# Reshaping a nanobody against a Rhodococcus TetR family regulator

The target is a putative TetR family transcriptional regulator from Rhodococcus. The binding site spans helices and loops, with a hydrophobic patch bordered by basic side chains.

Target sequence: MSSGEASILTAAKALFAERGYASTTIKDIAVAAGYSPALVMKIYGSKARLYSAAIPSAPPMDEDPNADATGNIGCQLVEKLVARRESDETDPWAMLAVHVHEAPDPDAARAEIKERYVHGIARRIGDTEPGLVRSQVVVSLLLGLATGMRTLELLGEDSLSSKDLIRRYGSLIQTVVDEIEPVSEHESDISGTVEE

Starting nanobody: QVQLQESGGGLVQPGGSLRLSCAASGFSISFVDMRWYRQAPGEEREFVAFIMNFVEFTNYADSVKGRFTISRDNGKNTLYLQMNSLKPEDTAVYFCVADDGIIDDSWGQGTQVTVSS

Backbone model:
């Protein structure tokens, strides 16, 4: 990273943190960094791409020392969604699609979702594959569950107890978290005595 | 180091007002969702208010709608809860919470609000 790129990125991080995405302009960042808006756009291409570069990989949060004690990550994730439903509080997972659709800058909204949710899940489940496919599947499953529960009122207590919901959907998600290549995809194993 | 420090609690008469503040350090509140919870003695914690990090979207528990307002000042890295028309039922320790939307959250130590005639 050049000295100019470093200055631009530092200014972007500070301004996005101070004002948020919508209230920060490329011109503001350029002025703060001591460069032209044209140069900033040449390097990054868009406000959304600069924002993506400026988002922290994960917000610094205190880790709960008991977070992984006895439960699995699949059940912990579903527990969060169920708890929000039980307390009748807003669930951000149920809002993500509407948020992207209605965002003044959908590319920035997608960048935030990817950094916060997909990469956040990847870190927690140990997904290091370049496409983060397991993490994307987990995120998709949580989006579907939250939207189903909150928008379509699926899987209420009259259909499935909260305990059973956590167990069943937690296990479903945990299967994706623990995913290994199925034996049937292991074509060399089909002829365990390969004649070569 | 992540830290949340609530302030502004105290003793107030029914019908009165208080403004709680939650100063954050070690991270920017503009990148997380923020919540207020409260806990009365012998009760479980209950949700009070929510503000989303992408847009100015807020939501409230039914018991406080119309009386409480959550807001934030990103420049001061501070979350607020304006509490009006306070009732004895609002007596509790109020907690500020930063939420990454996944598993992890950070809690303040709480500030006592007492509504008593």
């Amino acid at each position: 990273m050049s000295s100019g790129e470093a200055s631009i990125l530092t200014a972007a991080k500070a301004l996005f943190a101070e004002r948020g995405y919508a209230s920060t302009t490329i011109k503001d960042i350029a002025v703060a960094a001591g460069y032209s808006p044209a140069l900033v756009m040449k390097i990054y291409g868009s406000k959304a791409r600069l924002y993506s570069a400026a988002i922290p990989s994960a917000p610094p949060m205190d880790e709960d020392p008991n977070a992984d004690a006895t439960g699995n990550i699949g059940c912990q994730l579903v527990e969060k969604l169920v708890a929000r439903r039980e307390s009748d509080e807003t669930d951000p997972w149920a809002m993500l699609a509407v948020h992207v659709h209605e965002a003044p800058d959908p590319d920035a909204a997608r960048a935030e979702i990817k950094e916060r949710y997909v990469h956040g899940i990847a870190r927690r489940i140990g997904d290091t594959e370049p496409g983060l496919v397991r993490s994307q599947v987990v995120v998709s499953l949580l989006l579907g569950l939250a939207t189903g529960m909150r928008t379509l009122e699926l899987l209420g207590e009259d259909s499935l107890s909260s305990k059973d919901l956590i167990r069943r959907y937690g296990s479903l998600i945990q299967t994706v978290v623990d995913e290994i290549e199925p034996v049937s995809e292991h074509e060399s194993d089909i002829s365990g005595t390969v004649e070569e | 180091q992540v830290q949340l420090q609530e302030s502004g609690g105290g003793l107030v008469q029914p019908g009165g007002s208080l403004r709680l503040s939650c100063a954050a350090s070690g991270f920017s509140i503009s990148f997380v969702d923020m919540r207020w919870y409260r806990q009365a003695p012998g009760e479980e914690r209950e949700f009070v208010a929510f503000i989303m990090n992408f847009v100015e979207f807020t939501n409230y528990a039914d018991s406080v709608k119309g009386r409480f307002t959550i807001s934030r000042d990103n420049g001061k890295n501070t979350l607020y809860l304006q509490m009006n028309s306070l009732k004895p039922e609002d007596t509790a320790v109020y907690f500020c919470v930063a939420d990454d939307g996944i598993i992890d959250d950070s809690w303040g130590q709480g500030t006592q609000v007492t509504v008593s005639s």

Every structure and binding outcome here is computed rather than measured. Numbering is sequential along each chain, not an antibody scheme.

Initially, the binder's CDR3 lies against target W93, Y117 and I121, with its aspartates pairing with target K80 and R124. CDR2 and the framework meet the target's E89 to P92 loop, while CDR1 reaches target F16 and A17. Each mutant is made from the working design, meaning the best one so far.

## N53Y+F54L

The predicted interaction loses strength against the starting design. In CDR2, N53 originally hydrogen-bonds to target E112 and R116, while F54 rests against E112. The mutant cannot be placed reliably, so its contacts are unknown, though tyrosine may be too bulky at position 53.

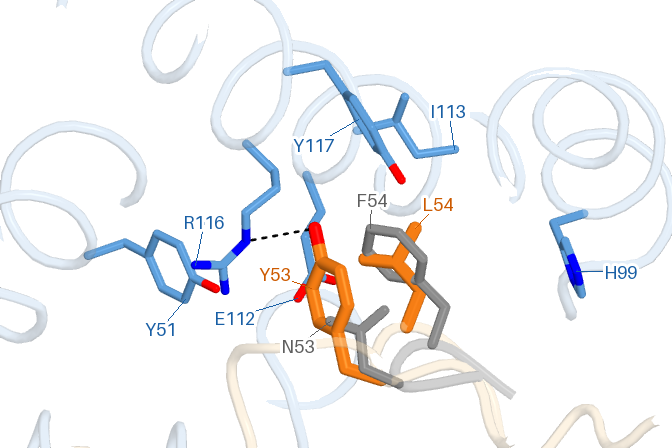
N53Y+F54L near target E112 and R116, with old side chains gray, new ones orange and target residues blue. Only one of the repeated predictions is pictured each time, with dashes for its possible hydrogen bonds; the text follows the consensus of the predictions, so the two can differ.

## G101D+I102F+D104P

Predicted affinity is seemingly about the same, so the starting design stays. In CDR3, D101 gains salt bridges to target K80 and R84, and F102 occupies much the same patch as isoleucine. Meanwhile, P104 gives up a salt bridge to target R124, and binder D33 loses its own to R116. Gains and losses may cancel.

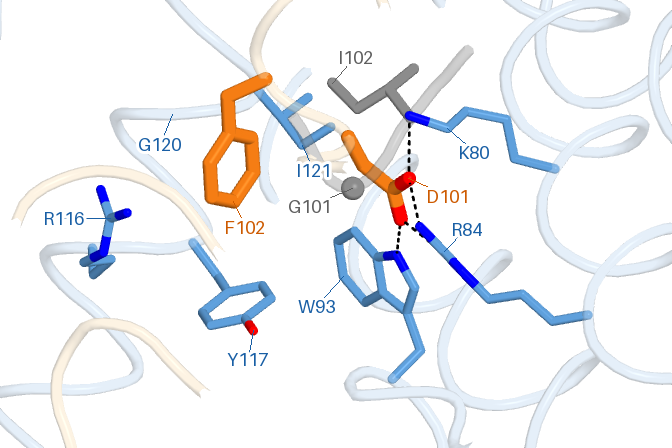
I102F and G101D near target K80, R84 and Y117, with the old binder laid onto the new pose.

## D33N+F54I

Binding probably persists about unchanged in the model, and neither substitution is kept. N33 in CDR1 loses the salt bridge to target R116, while I54 extends its packing from target E112 to A109 and I113. That bridge seems either dispensable or offset by the added packing.

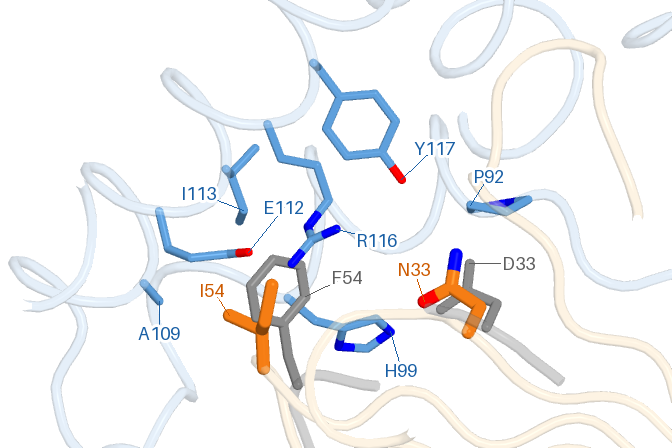
D33N+F54I beside target A109, E112, I113 and R116.

## S30L+F50Y+F57R

With these applied, predicted binding is greatly reduced. Binder S30 normally hydrogen-bonds to the backbone of target F16 and A17, which a leucine side chain cannot do. F50 and F57 in CDR2 both lie against target T90, and both become more polar. With no dependable pose for the mutant, the cause remains open.

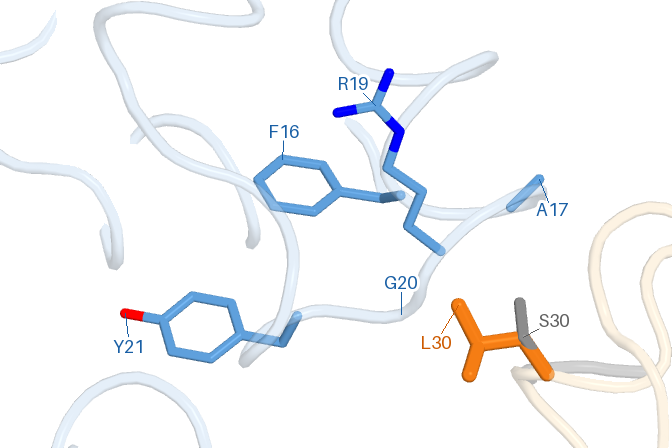
S30L near target F16 and A17, with the mutant laid onto the earlier pose.

## R35K+I102F

This pair is computed to bind more tightly and becomes the working design. K35 in CDR1 keeps the salt bridge to target E89 without arginine's close approach to the like-charged R84. F102 retains isoleucine's contacts with target Y117, G120, I121 and R124, and also reaches W93.

Less repulsion and a better-filled aromatic patch are both plausible explanations. Neither substitution is tested alone, and I102F also appears in an earlier neutral mutant.

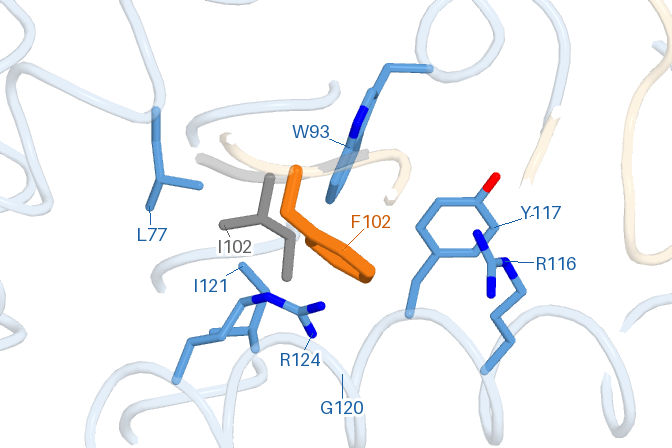
I102F among target W93, Y117, G120, I121 and R124.

## G26R+F50Y+D100E

What this mutant does to predicted binding is reduce it sharply. In the working design, G26 grazes target P60, F50 sits against P92, and D100 pairs with K80 and R124. The mutant has no trustworthy placement. F50Y is common to this loss and an earlier one, suggesting that its hydroxyl fits poorly, although the added arginine or longer acid could also matter.

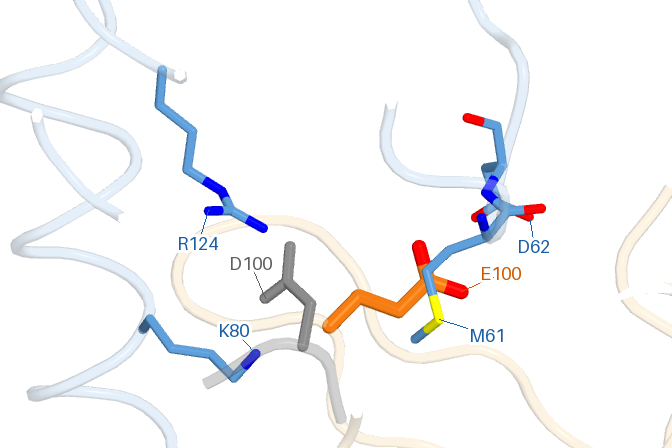
D100E near target K80 and R124, with the mutant laid onto the earlier pose.

## F54Y+V55A+G101P

The modelled interaction loses much of its strength, and no clear pose emerges. Beforehand, binder F54 nestles among target residues including Y51, E112 and I113, V55 touches H99, and the G101 backbone hydrogen-bonds to W93. Proline restricts the backbone and lacks an amide hydrogen, so it may distort CDR3 in a way the earlier aspartate does not.

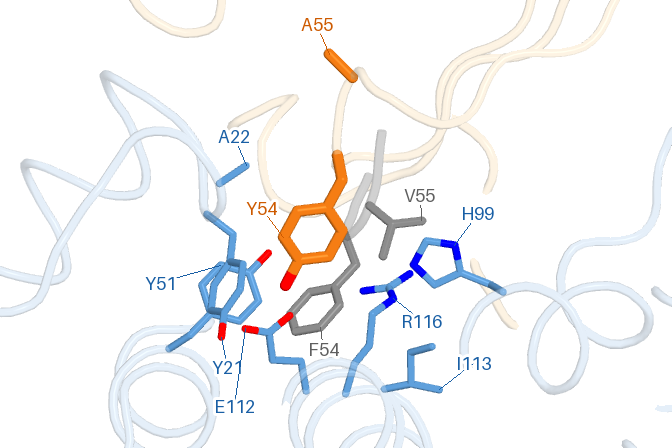
F54Y and V55A near target Y51, H99 and E112, with the mutant laid onto the earlier pose.

## F50W+M52Q+S106K

Predicted affinity is seemingly lower than the working design's. W50 still meets target P92, but polar Q52 only brushes that ring, where methionine packed against it. Binder F57 also loses target T90 and M95. K106 in CDR3 adds a salt bridge to target D62, apparently too little to repay the lost CDR2 packing.

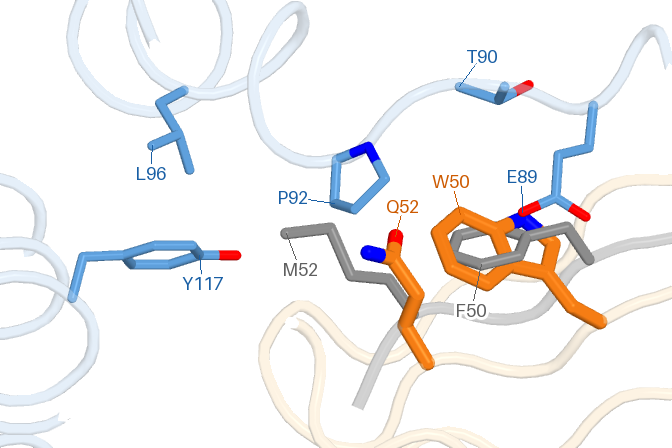
M52Q and F50W around target T90, P92 and L96.

## F57P+F102Q+I103W

Going by the prediction, binding probably deteriorates severely. Each substitution alters a hydrophobic contact: binder F57 with target T90 and M95, F102 with the W93 patch, and I103 with I73, Q76 and L77. The new arrangement is unresolved. Proline could disturb CDR2, glutamine is polar for that patch, and tryptophan may crowd the helix.

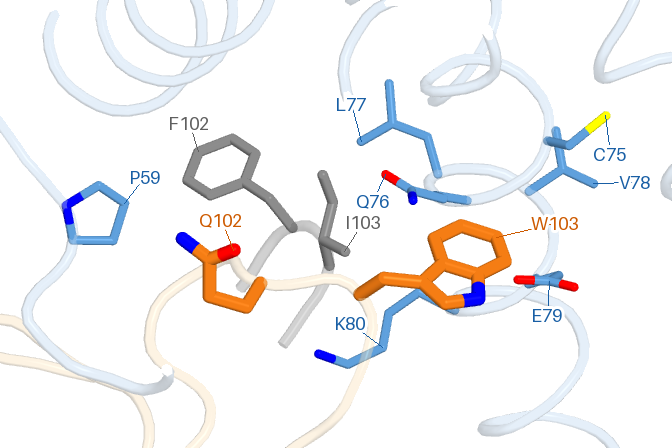
I103W and F102Q near target Q76, L77 and K80, with the mutant laid onto the earlier pose.

## F57V+F102I

With this pair applied, binding is expected to be greatly reduced, and the model settles on no convincing pose. The binder loses the rings that meet target M95 and W93. Since isoleucine at 102 is tolerated in the starting design, suspicion falls more on F57V, though it is not isolated here.

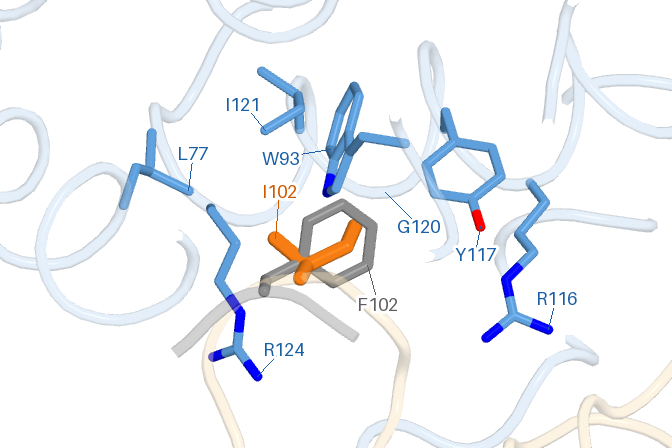
F102I among target W93, Y117 and I121.

## V32Y+M52F+D104T

The computed result is tighter binding, and all three substitutions carry forward. F52 keeps methionine's contact with target P92 and adds H99, suggesting that a broad nonpolar ring suits this spot. Y32 in CDR1 trades packing against target M61 for a glancing approach to A58 and P59. T104 preserves the backbone hydrogen bond to target K80. F52 offers the most visible explanation, but the credit belongs to the set.

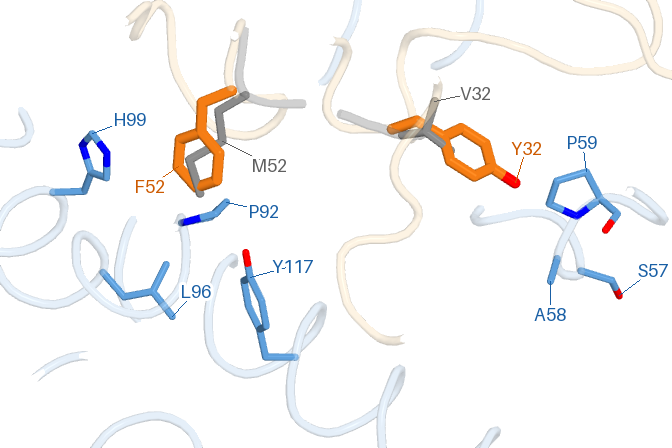
M52F and V32Y with target P92, H99, A58 and P59.

## F31L+F52H+D99N

The effect on predicted binding is a steep reduction. In the working design, F31 lies among target F16, A17, Y51, I55 and P56, F52 meets P92 and H99, and D99 pairs with K80 and R84. The mutant's contacts cannot be read reliably, but a smaller hydrophobe, a more polar ring and a neutralized acid could each cost something.

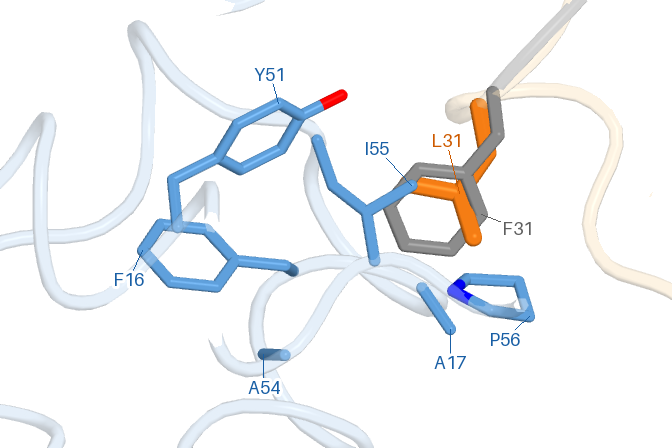
F31L beside target F16, Y51, I55 and P56.

## S30T+Y32A+D100S

The predicted interaction loses a great deal of strength. T30 no longer hydrogen-bonds to the backbone of target F16 and A17, and neighboring binder S28 and F31 lose contacts there too. A32, like the tyrosine, makes only light contact. S100 exchanges salt bridges to target K80 and R124 for a hydrogen bond to D62. Both a loosened CDR1 and the missing charge may contribute.

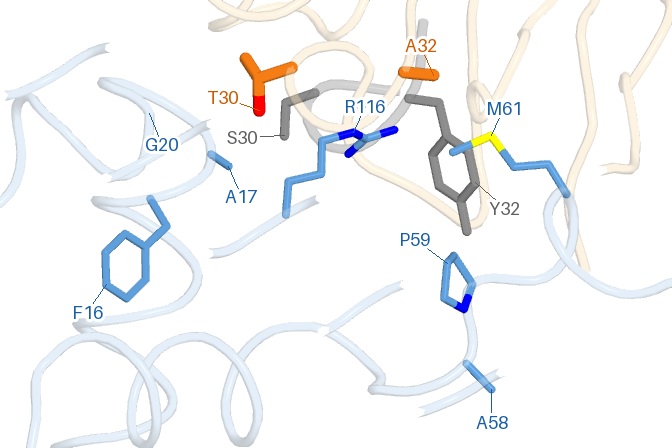
S30T and Y32A near target F16, A17, P59 and M61.

## I29L+N53A+F54K

Predicted affinity is seemingly higher, making this the working design. Position 29 has no stable target contact before or after. A53 gives up a hydrogen bond to target Y51, and K54 leaves E112 and I113 to hydrogen-bond to the backbone of target P56.

The pose also shifts: binder F31 gains target S57, A58 and P59, while V2 leaves P60 and M61. The benefit may come from this repositioning more than from any one contact.

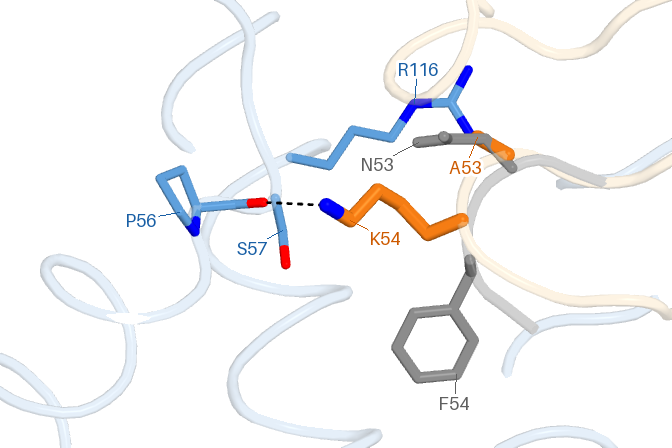
F54K and N53A near target P56, S57 and R116, with the old binder laid onto the new pose.

## K54W+G101D+F102Q

Modelled binding probably deteriorates sharply, so the working design stays. The pose moves again, with W54 abandoning target P56 for E112 and binder F31 losing S57 through P59. D101 gains a salt bridge to target R84, but Q102 retains only G120 from the patch phenylalanine covered. Because G101D also occurs in a neutral mutant, the other substitutions are likelier causes.

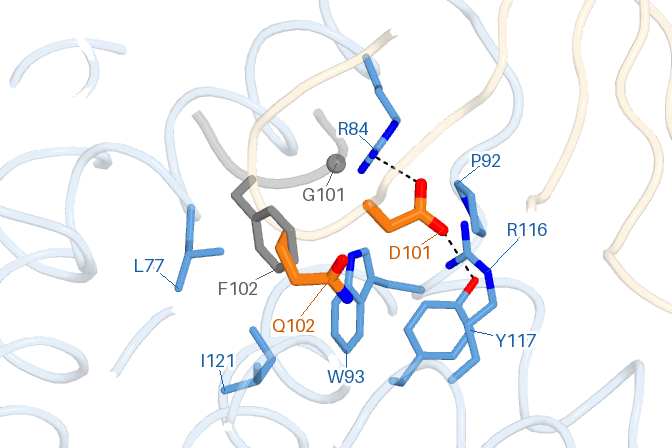
F102Q and G101D among target R84, W93, Y117 and I121.

## The final design and what the target favors

The best design comes from the I29L+N53A+F54K mutant, which also carries R35K+I102F and V32Y+M52F+D104T. It is predicted to bind far better than the start, with a confidently modelled interface.

Final sequence: QVQLQESGGGLVQPGGSLRLSCAASGFSLSFYDMKWYRQAPGEEREFVAFIFAKVEFTNYADSVKGRFTISRDNGKNTLYLQMNSLKPEDTAVYFCVADDGFITDSWGQGTQVTVSS

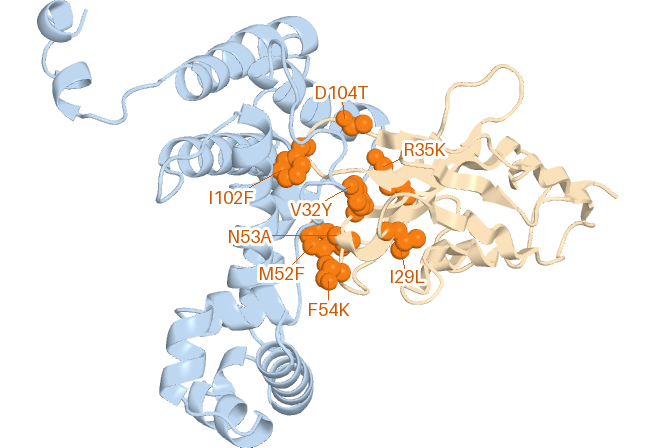
The final complex, with the target pale blue, the binder pale orange and side chains that differ from the start as orange spheres.

Substitutions always come in groups here, so preferences at single positions are inferences. The predictions favor a CDR3 with a hydrophobic tip and acidic flanks. Binder F102 covers target W93, Y117 and I121, and I103 meets I73 and L77. Around them, binder D99, D100 and D105 engage the basic rim of target K80, R84 and R124.

In CDR2, they favor phenylalanines at 50, 52 and 57 against target T90, P92 and M95, plus a small residue at 53 alongside a lysine at 54 that reaches the target backbone. In CDR1, they favor F31 against the target's P56 to P59 loop and K35 opposite E89. In the final pose, binder Y32 and T104 supply hydrogen bonds to the target's E63 backbone and N66, respectively.

The predictions disfavor mutants that replace binder F31, F50 or F57, put polar residues at 52 or 102, place proline at 101, or remove the charge at 99 or 100. An extra salt bridge does not appear to make up for lost hydrophobic packing.